Substitutions in an antibody Fv modelled against a bacterial DUF2249 protein

Target, a bacterial DUF2249 domain-containing protein: MSDSENLDVRQLVPMQRHSTIFSTWQGLAPGKSFVLINDHDPKPLYYQFDAEHTGKFTWDYLESGPETWRVRIGKTANA

Starting Fv (chains H: and L:, each numbered sequentially; target residues carry no prefix): VH: QVQLQESGPGLVKPSETLSLTCAVSGHSIKLLDAWGWIRQPPGRGLEWIGSIFLRRLTFTNPSLKSRATISVDTSKNQFSLKLNSVTAADTAVYYCARLELYDLYIEYWGQGTLVTVSS VL: DIQLTQSPSFLSASVGDRVTIICRASQGISKQLAWYQQKPGKAPKLLIYAASYLGSGVPSRFSGSGSGTEFTLTISSLQPEDFATYYCQQGKIDSITFGQGTKVEIK

Backbone model:
Amino acid sequence: MSDSENLDVRQLVPMQRHSTIFSTWQGLAPGKSFVLINDHDPKPLYYQFDAEHTGKFTWDYLESGPETWRVRIGKTANA
Amino acid sequence: QVQLQESGPGLVKPSETLSLTCAVSGHSIKLLDAWGWIRQPPGRGLEWIGSIFLRRLTFTNPSLKSRATISVDTSKNQFSLKLNSVTAADTAVYYCARLELYDLYIEYWGQGTLVTVSS
Amino acid sequence: DIQLTQSPSFLSASVGDRVTIICRASQGISKQLAWYQQKPGKAPKLLIYAASYLGSGVPSRFSGSGSGTEFTLTISSLQPEDFATYYCQQGKIDSITFGQGTKVEIK
Repeated sequence: MSDSENLDVRQLVPMQRHSTIFSTWQGLAPGKSFVLINDHDPKPLYYQFDAEHTGKFTWDYLESGPETWRVRIGKTANA
Repeated sequence: QVQLQESGPGLVKPSETLSLTCAVSGHSIKLLDAWGWIRQPPGRGLEWIGSIFLRRLTFTNPSLKSRATISVDTSKNQFSLKLNSVTAADTAVYYCARLELYDLYIEYWGQGTLVTVSS
Repeated sequence: DIQLTQSPSFLSASVGDRVTIICRASQGISKQLAWYQQKPGKAPKLLIYAASYLGSGVPSRFSGSGSGTEFTLTISSLQPEDFATYYCQQGKIDSITFGQGTKVEIK
């Protein structure tokens, strides 16, 4: 699995992480994805995607902590 | 600029339901908000009661064994707590709160309201 | 659920002292830890979030550090207005918990 499009937010100011993640996802072409690298479980973000973009995103845990969390976040072909 | 104000009866009888409302000002409750309730028994520490996300998704402290229900009324810009079957152990100062959505720390606390459970 | 244990539970210090409070988590929580200050009769106030970031309007004498299971709140030079009880908090969405508190008193 390719992870060449990584977004590592661990060094961003926490206040900027949410907007950076959603901006990255909004800029994806349909069918494309990136790997979010975070320092805790981003599960609250999953719920936000599910509420706002139901059926338009994909979410796959690649690494589940305890120190590093990696999630592949994608845009579906019909997004 | 978000301000939170608890309201509700200060005295509740054992076995009845504790009902509190938090009025939110300086901000309209939106889908991408997280709200919560925390309590503090007199002379003791802080205890998280529960949180509500996205106006409907709730998580509650397992120690309360599903006695707690949290809901949102967007038409009144309020959210509420109901705690069923109260006992003297539920006597506490109750705080409503706004949680930061990503890291789940408490950005803003209400002023707190003492609720006493007594005959 | 994740237990947070603070040490010490009580602390007497003089104005100007460097104060250190430790919070230990029963499981790794990465950097998802916050610190609050509570003065008698008042609601708690956010000091530190994400282990090390200052809350809005918080004086720079407060700092936080740590990751995983051990976290530290430091007051570099204690001021008269810093006498309060301090709590740590972890933010797992289904089981938010607080430490038992550390009361800081003037000597």

All structures and binding outcomes described here were predicted by computer, and none was measured.

1. Relative to the starting design, the first template, H:Y102K + H:L104N weakened the predicted association. In CDR-H3, H:Y102 had rested against R17, I21 and H40 and hydrogen-bonded to N38, while H:L104 covered P44. The variant could not be placed reliably. Loss of nonpolar surface at both positions was a plausible cause, though their shares could not be separated.

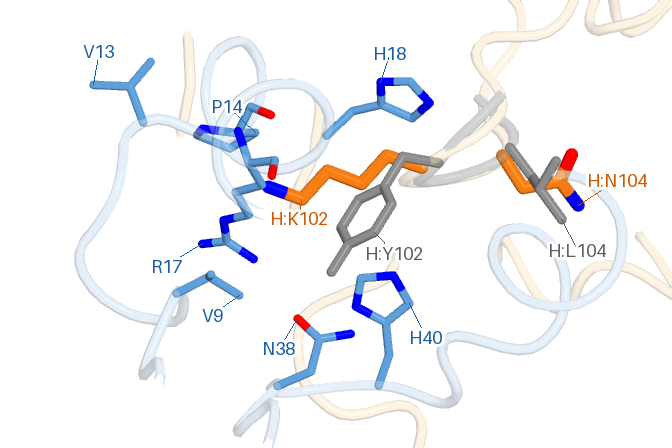
H:Y102K + H:L104N laid onto the earlier design's pose near R17, N38 and H40, with old side chains gray, new ones orange and target residues blue. Each close-up shows one of several predicted models, with close polar atoms joined by dashes; only those that persist from model to model count as bonds in the text.

2. With H:L31R, the modelled association seemed to hold. Leucine and arginine alike only grazed A51 and E52 from CDR-H1, and the new positive charge formed no salt bridge with the glutamate. The template was retained.

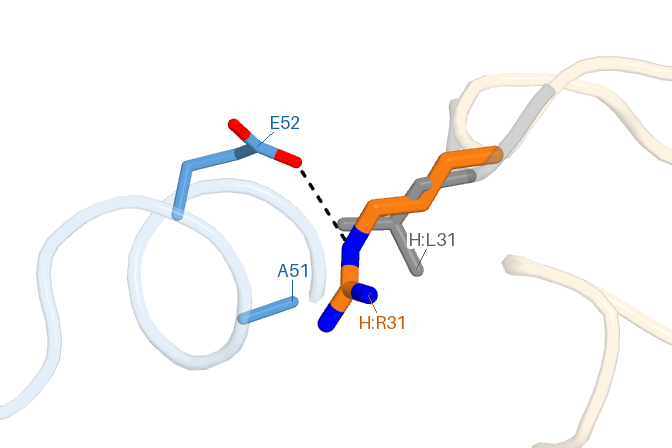
H:L31R beside target A51 and E52.

3. The H:L101F substitution greatly boosted predicted affinity. Leucine at this CDR-H3 position had lain against Q48; phenylalanine reached P44 as well. Its broad ring probably covered the helix better, and proline is a good partner for an aromatic face. Neighbouring H:Y102 gained packing and a hydrogen bond with Q48, giving up its N38 bond and its packing on R17 and H40. This variant became the template.

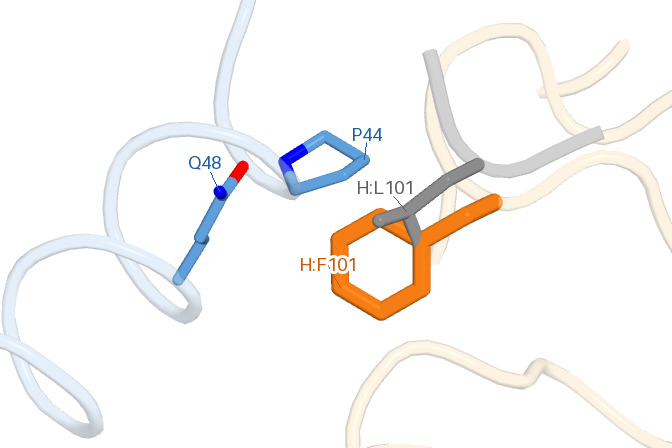
H:L101F with target P44 and Q48.

4. The L:Y49F variant was predicted to bind about as strongly as the template. This framework residue lay against P14 with or without its hydroxyl, which suggested that the ring supplied the contact. The tyrosine was kept.

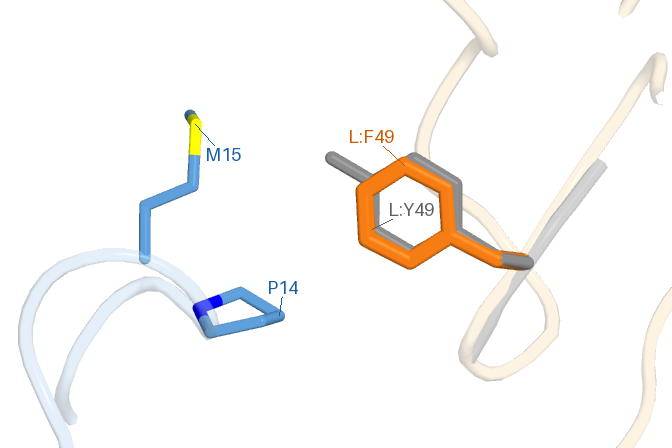
L:Y49F next to target P14 and M15.

5. Relative to the template, H:L31R + H:D103Y strengthened the computed association. H:D103 in CDR-H3 had hydrogen-bonded to H40; tyrosine packed against D39 and H40 and hydrogen-bonded to R17 and D39. It also removed a negative charge from the vicinity of D39. H:R31 now formed a salt bridge with E52. Elsewhere, H:F101 reached H18 and H:Y102 recovered I21 and its N38 bond, while H:L54 left Y47 and A51. The earlier neutrality of H:L31R pointed toward the tyrosine, but that was on a different template. Both substitutions were carried forward.

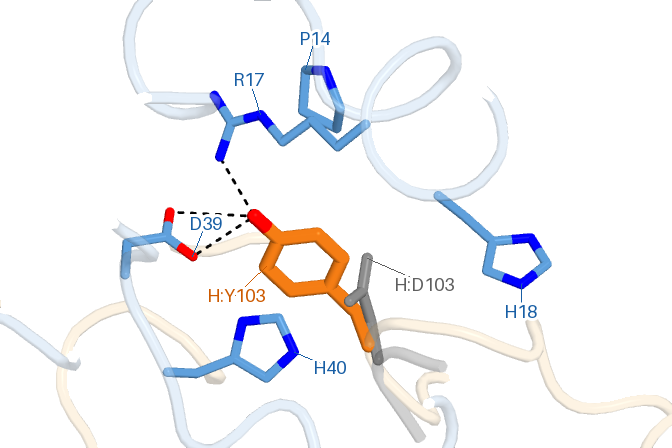
H:D103Y among target R17, D39 and H40.

6. With H:Y103S, the predicted association seemed to deteriorate. Serine only brushed H40, losing the tyrosine's packing and its bonds to R17 and D39. H:F101 also lost H18, and H:Y102 lost I21 and the N38 bond. A hydroxyl on so short a side chain apparently could not replace one held out by a ring.

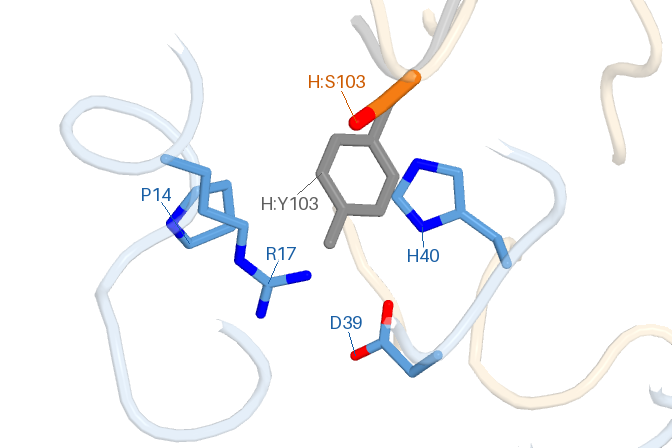
H:Y103S near target R17, D39 and H40.

7. The H:L32N + H:Y103K pair severely compromised predicted affinity. It replaced a CDR-H1 leucine lying on Q48 with a polar amide, and the tyrosine spanning R17, D39 and H40 with a flexible cation. No dependable pose emerged. Lost packing or repulsion from R17 might have contributed, but neither substitution was tested alone.

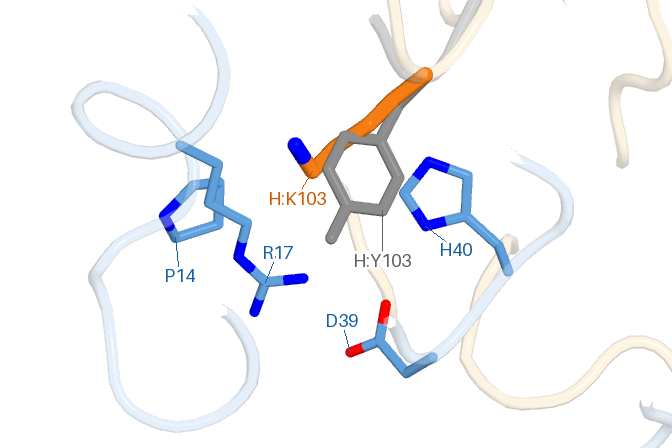
H:Y103K with target R17, D39 and H40.

8. The L:S30I + L:Q32H variant was predicted to bind far less strongly than the template. In CDR-L1, L:S30 had fitted against D39, H40 and E67, hydrogen-bonding to W69 and the P66 backbone, while L:Q32 lay on H40. The variant's position on the target was uncertain. A branched isoleucine may have crowded these target loops, although the histidine could also have been responsible.

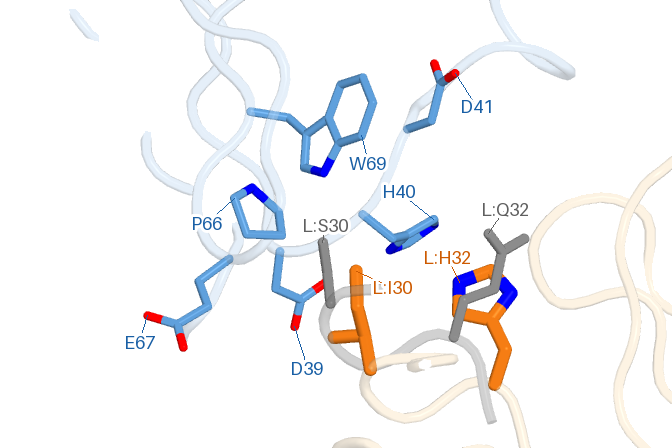
L:S30I + L:Q32H facing target D39, H40, P66, E67 and W69.

9. Relative to the template, L:Q32A weakened the modelled association. Alanine still touched H40, but L:S30 lost its packing there and H:Y102 lost P42. The longer glutamine may have filled the space beside H40 and steadied the surrounding contacts.

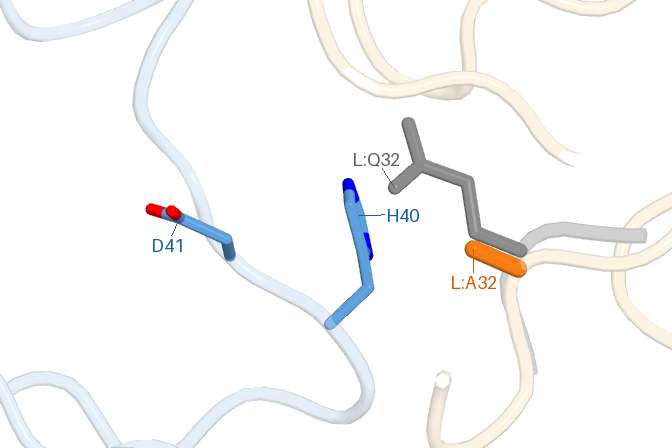
L:Q32A beside target H40 and D41.

10. With H:L32F + L:A50S, the predicted association seemed to deteriorate sharply. Phenylalanine extended the leucine's contact with Q48 to A51 and E52, while L:50 in CDR-L2 remained at the fringe of P14. However, the H:R31 salt bridge disappeared, as did the packing of H:F101 on H18 and H:Y102 on I21. The larger ring may have displaced the heavy-chain loops, though a role for the serine was not excluded.

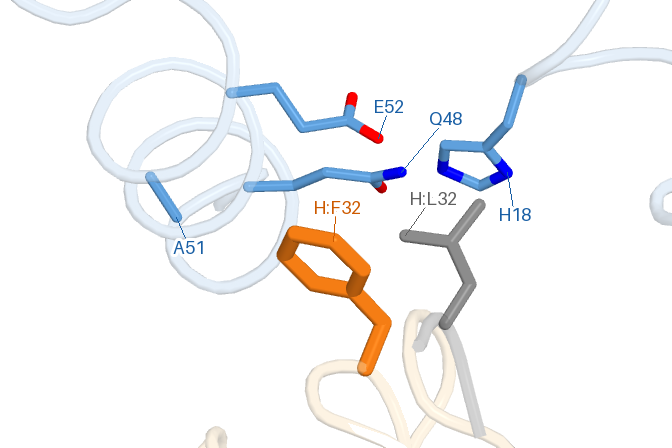
H:L32F with target Q48, A51 and E52.

11. The H:Y103R substitution severely compromised computed affinity. Arginine formed a salt bridge with D39 and kept contact with H40, but brought its positive charge close to R17, to which tyrosine had hydrogen-bonded. The contacts of H:F101 with H18 and H:Y102 with I21 were lost, along with the H:R31 salt bridge. A site flanked by opposite charges appeared to suit a neutral ring able to bond to both.

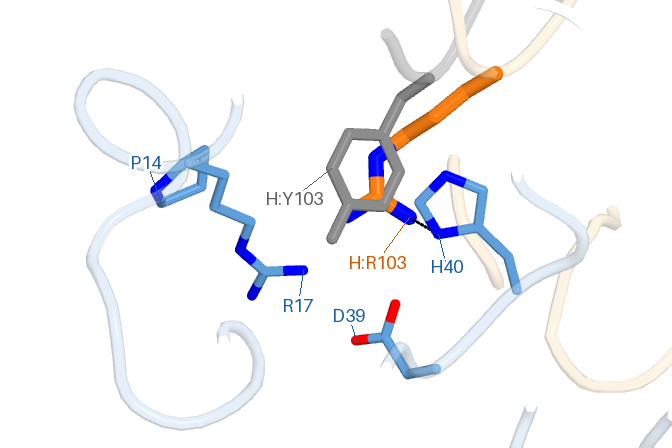
H:Y103R near target R17, D39 and H40.

12. The H:Y102W + L:I93F variant was predicted to bind less strongly than the template. Tryptophan kept the backbone hydrogen bond to H40 and added R17 and L45, but lost P42 and the hydrogen bond to N38. In CDR-L3, phenylalanine retained the isoleucine's contacts with K43 and P44 but not Y47. H:L104 also left P44. Either enlargement could have disturbed the fit.

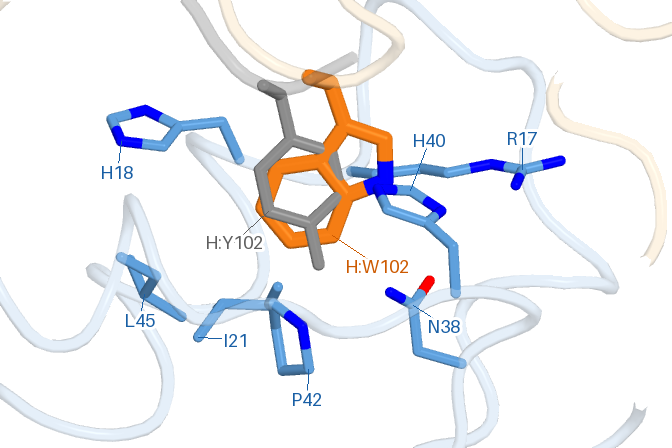
H:Y102W among target R17, H18, I21, N38, H40 and L45.

13. Relative to the template, H:F59V + H:L104I greatly weakened the predicted association. H:F59 in CDR-H2 had rested on Y47, whereas valine made no lasting contact. Isoleucine covered P44 as leucine had, yet H:F101 lost H18 and H:Y102 lost packing on N38 and P42. The missing aromatic contact was one explanation; distortion of CDR-H3 by a β-branched residue was another.

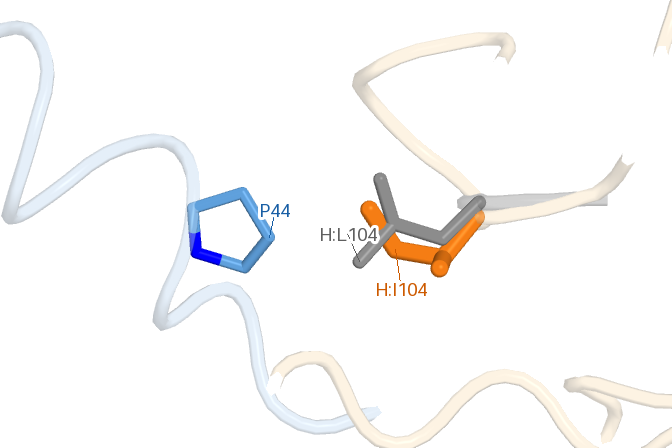
H:L104I beside target P44.

14. With L:S30G, the modelled association seemed to improve markedly. Glycine gave up the serine's packing on D39, H40 and E67 and its side-chain hydrogen bonds, keeping only the backbone-to-backbone bond with P66. H:Y102 regained R17, and framework L:S67 exchanged a hydrogen bond to E67 for packing. These contacts did not readily explain the gain; glycine may have relieved crowding or allowed a more favourable loop conformation. This variant became the template.

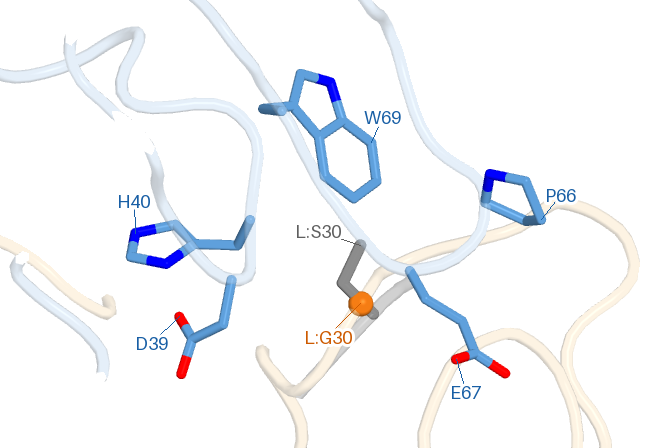
L:S30G facing target D39, H40, P66, E67 and W69.

15. The H:Y103N + L:G30A pair severely compromised predicted affinity. Asparagine offered a hydrogen bond to H40 in place of the tyrosine's network with R17, D39 and H40. Alanine touched D39 and E67, but the backbone bonds from L:30 to P66 and from L:K31 to D39 were lost, as was the H:R31 salt bridge. Both a missing ring and an intruding methyl group fitted the earlier results, and their effects could not be separated.

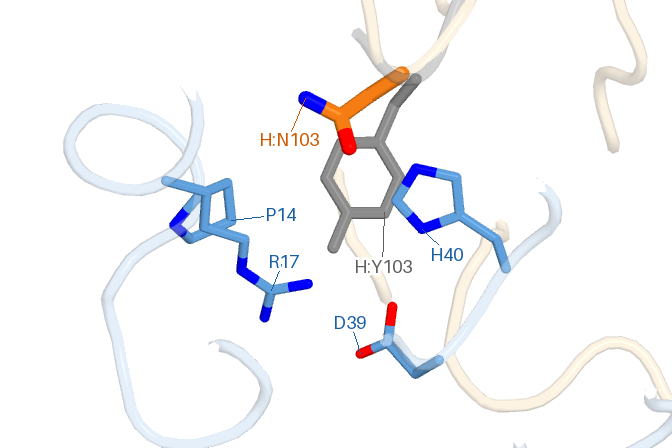
H:Y103N near target R17, D39 and H40.

16. The H:R56P variant was predicted to bind about as strongly as the template. The CDR-H2 arginine had only skimmed A51, and proline made no persistent contact. This peripheral position seemed to tolerate both a lost charge and a constrained backbone. The template was retained.

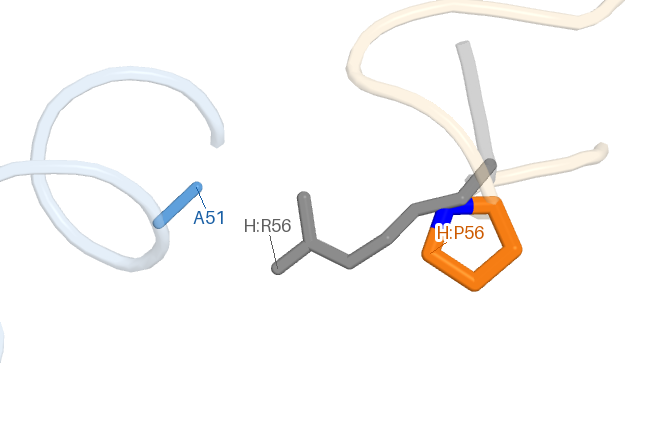
H:R56P near target A51.

17. Relative to the template, H:L57N left the computed association essentially unaltered. Asparagine largely lost the leucine's contact with Y47, but H:L54, in the same CDR-H2 loop, came to rest on that ring and may have compensated. The leucine was kept.

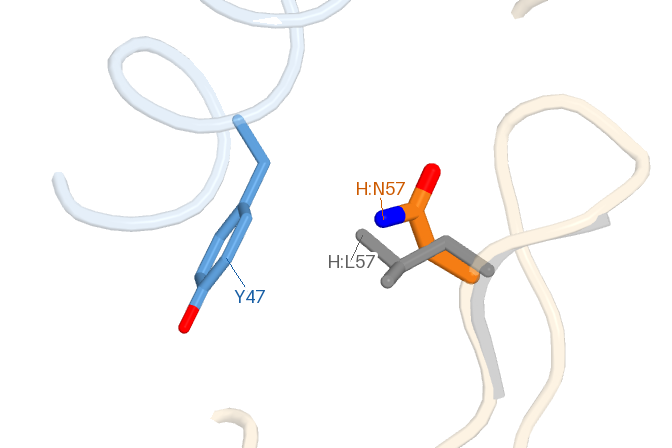
H:L57N beside target Y47.

18. With L:G28S, the predicted association seemed to hold. Glycine had sat at the margin of P66 and W69; serine packed against P66 and hydrogen-bonded to its backbone. The added contacts brought no clear benefit, perhaps because a bond at an exposed edge merely replaces one to water. The substitution was not carried forward.

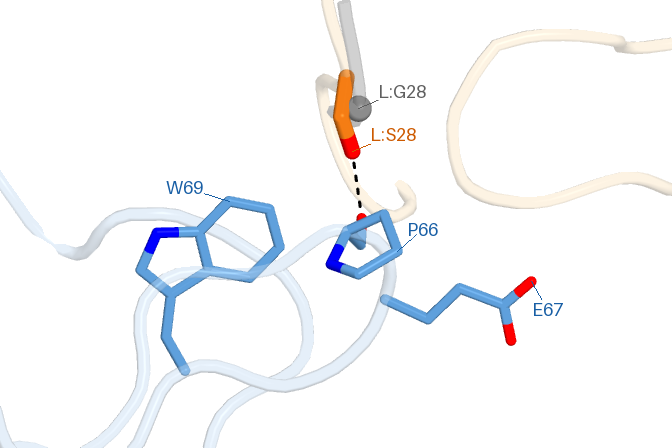
L:G28S with target P66, E67 and W69.

The best design was variant 14, which combined H:L31R + H:L101F + H:D103Y + L:S30G. It had a confidently modelled interface and was predicted to bind far better than the starting Fv.

Final sequence: VH: QVQLQESGPGLVKPSETLSLTCAVSGHSIKRLDAWGWIRQPPGRGLEWIGSIFLRRLTFTNPSLKSRATISVDTSKNQFSLKLNSVTAADTAVYYCARLEFYYLYIEYWGQGTLVTVSS VL: DIQLTQSPSFLSASVGDRVTIICRASQGIGKQLAWYQQKPGKAPKLLIYAASYLGSGVPSRFSGSGSGTEFTLTISSLQPEDFATYYCQQGKIDSITFGQGTKVEIK

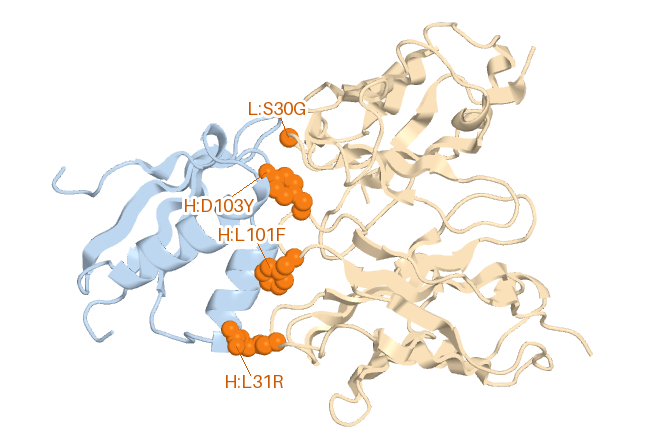
The final complex, with the target pale blue, the binder pale orange and side chains that differ from the start as orange spheres.

The predictions favoured three consecutive aromatic residues in CDR-H3 as the core of the interface. H:F101 covered H18 and P44. H:Y102 lay among R17, H18, I21 and P42, hydrogen-bonding to N38 and, through its backbone, to H40. H:Y103 packed on D39 and H40 and linked R17 to D39; serine and arginine were each disfavoured there. In CDR-L1, the predictions favoured glycine at L:30, with backbone bonds from L:G30 to P66 and L:K31 to D39, and glutamine over alanine at L:32 against H40.

Around this core, the favoured design placed nonpolar side chains along the target helix: H:L104 and L:I93 on P44, H:F59 and L:I93 on Y47, and H:L32 on Q48, although these positions were varied only in pairs. H:R31 paired with E52, with uncertain benefit of its own, and either ring tested at L:49 served against P14. H:56, H:57 and L:28 tolerated the changes tried. The predictions argued against positive charge beside R17, against side chains at L:30, and against assuming that extra bulk or more contacts would improve the fit.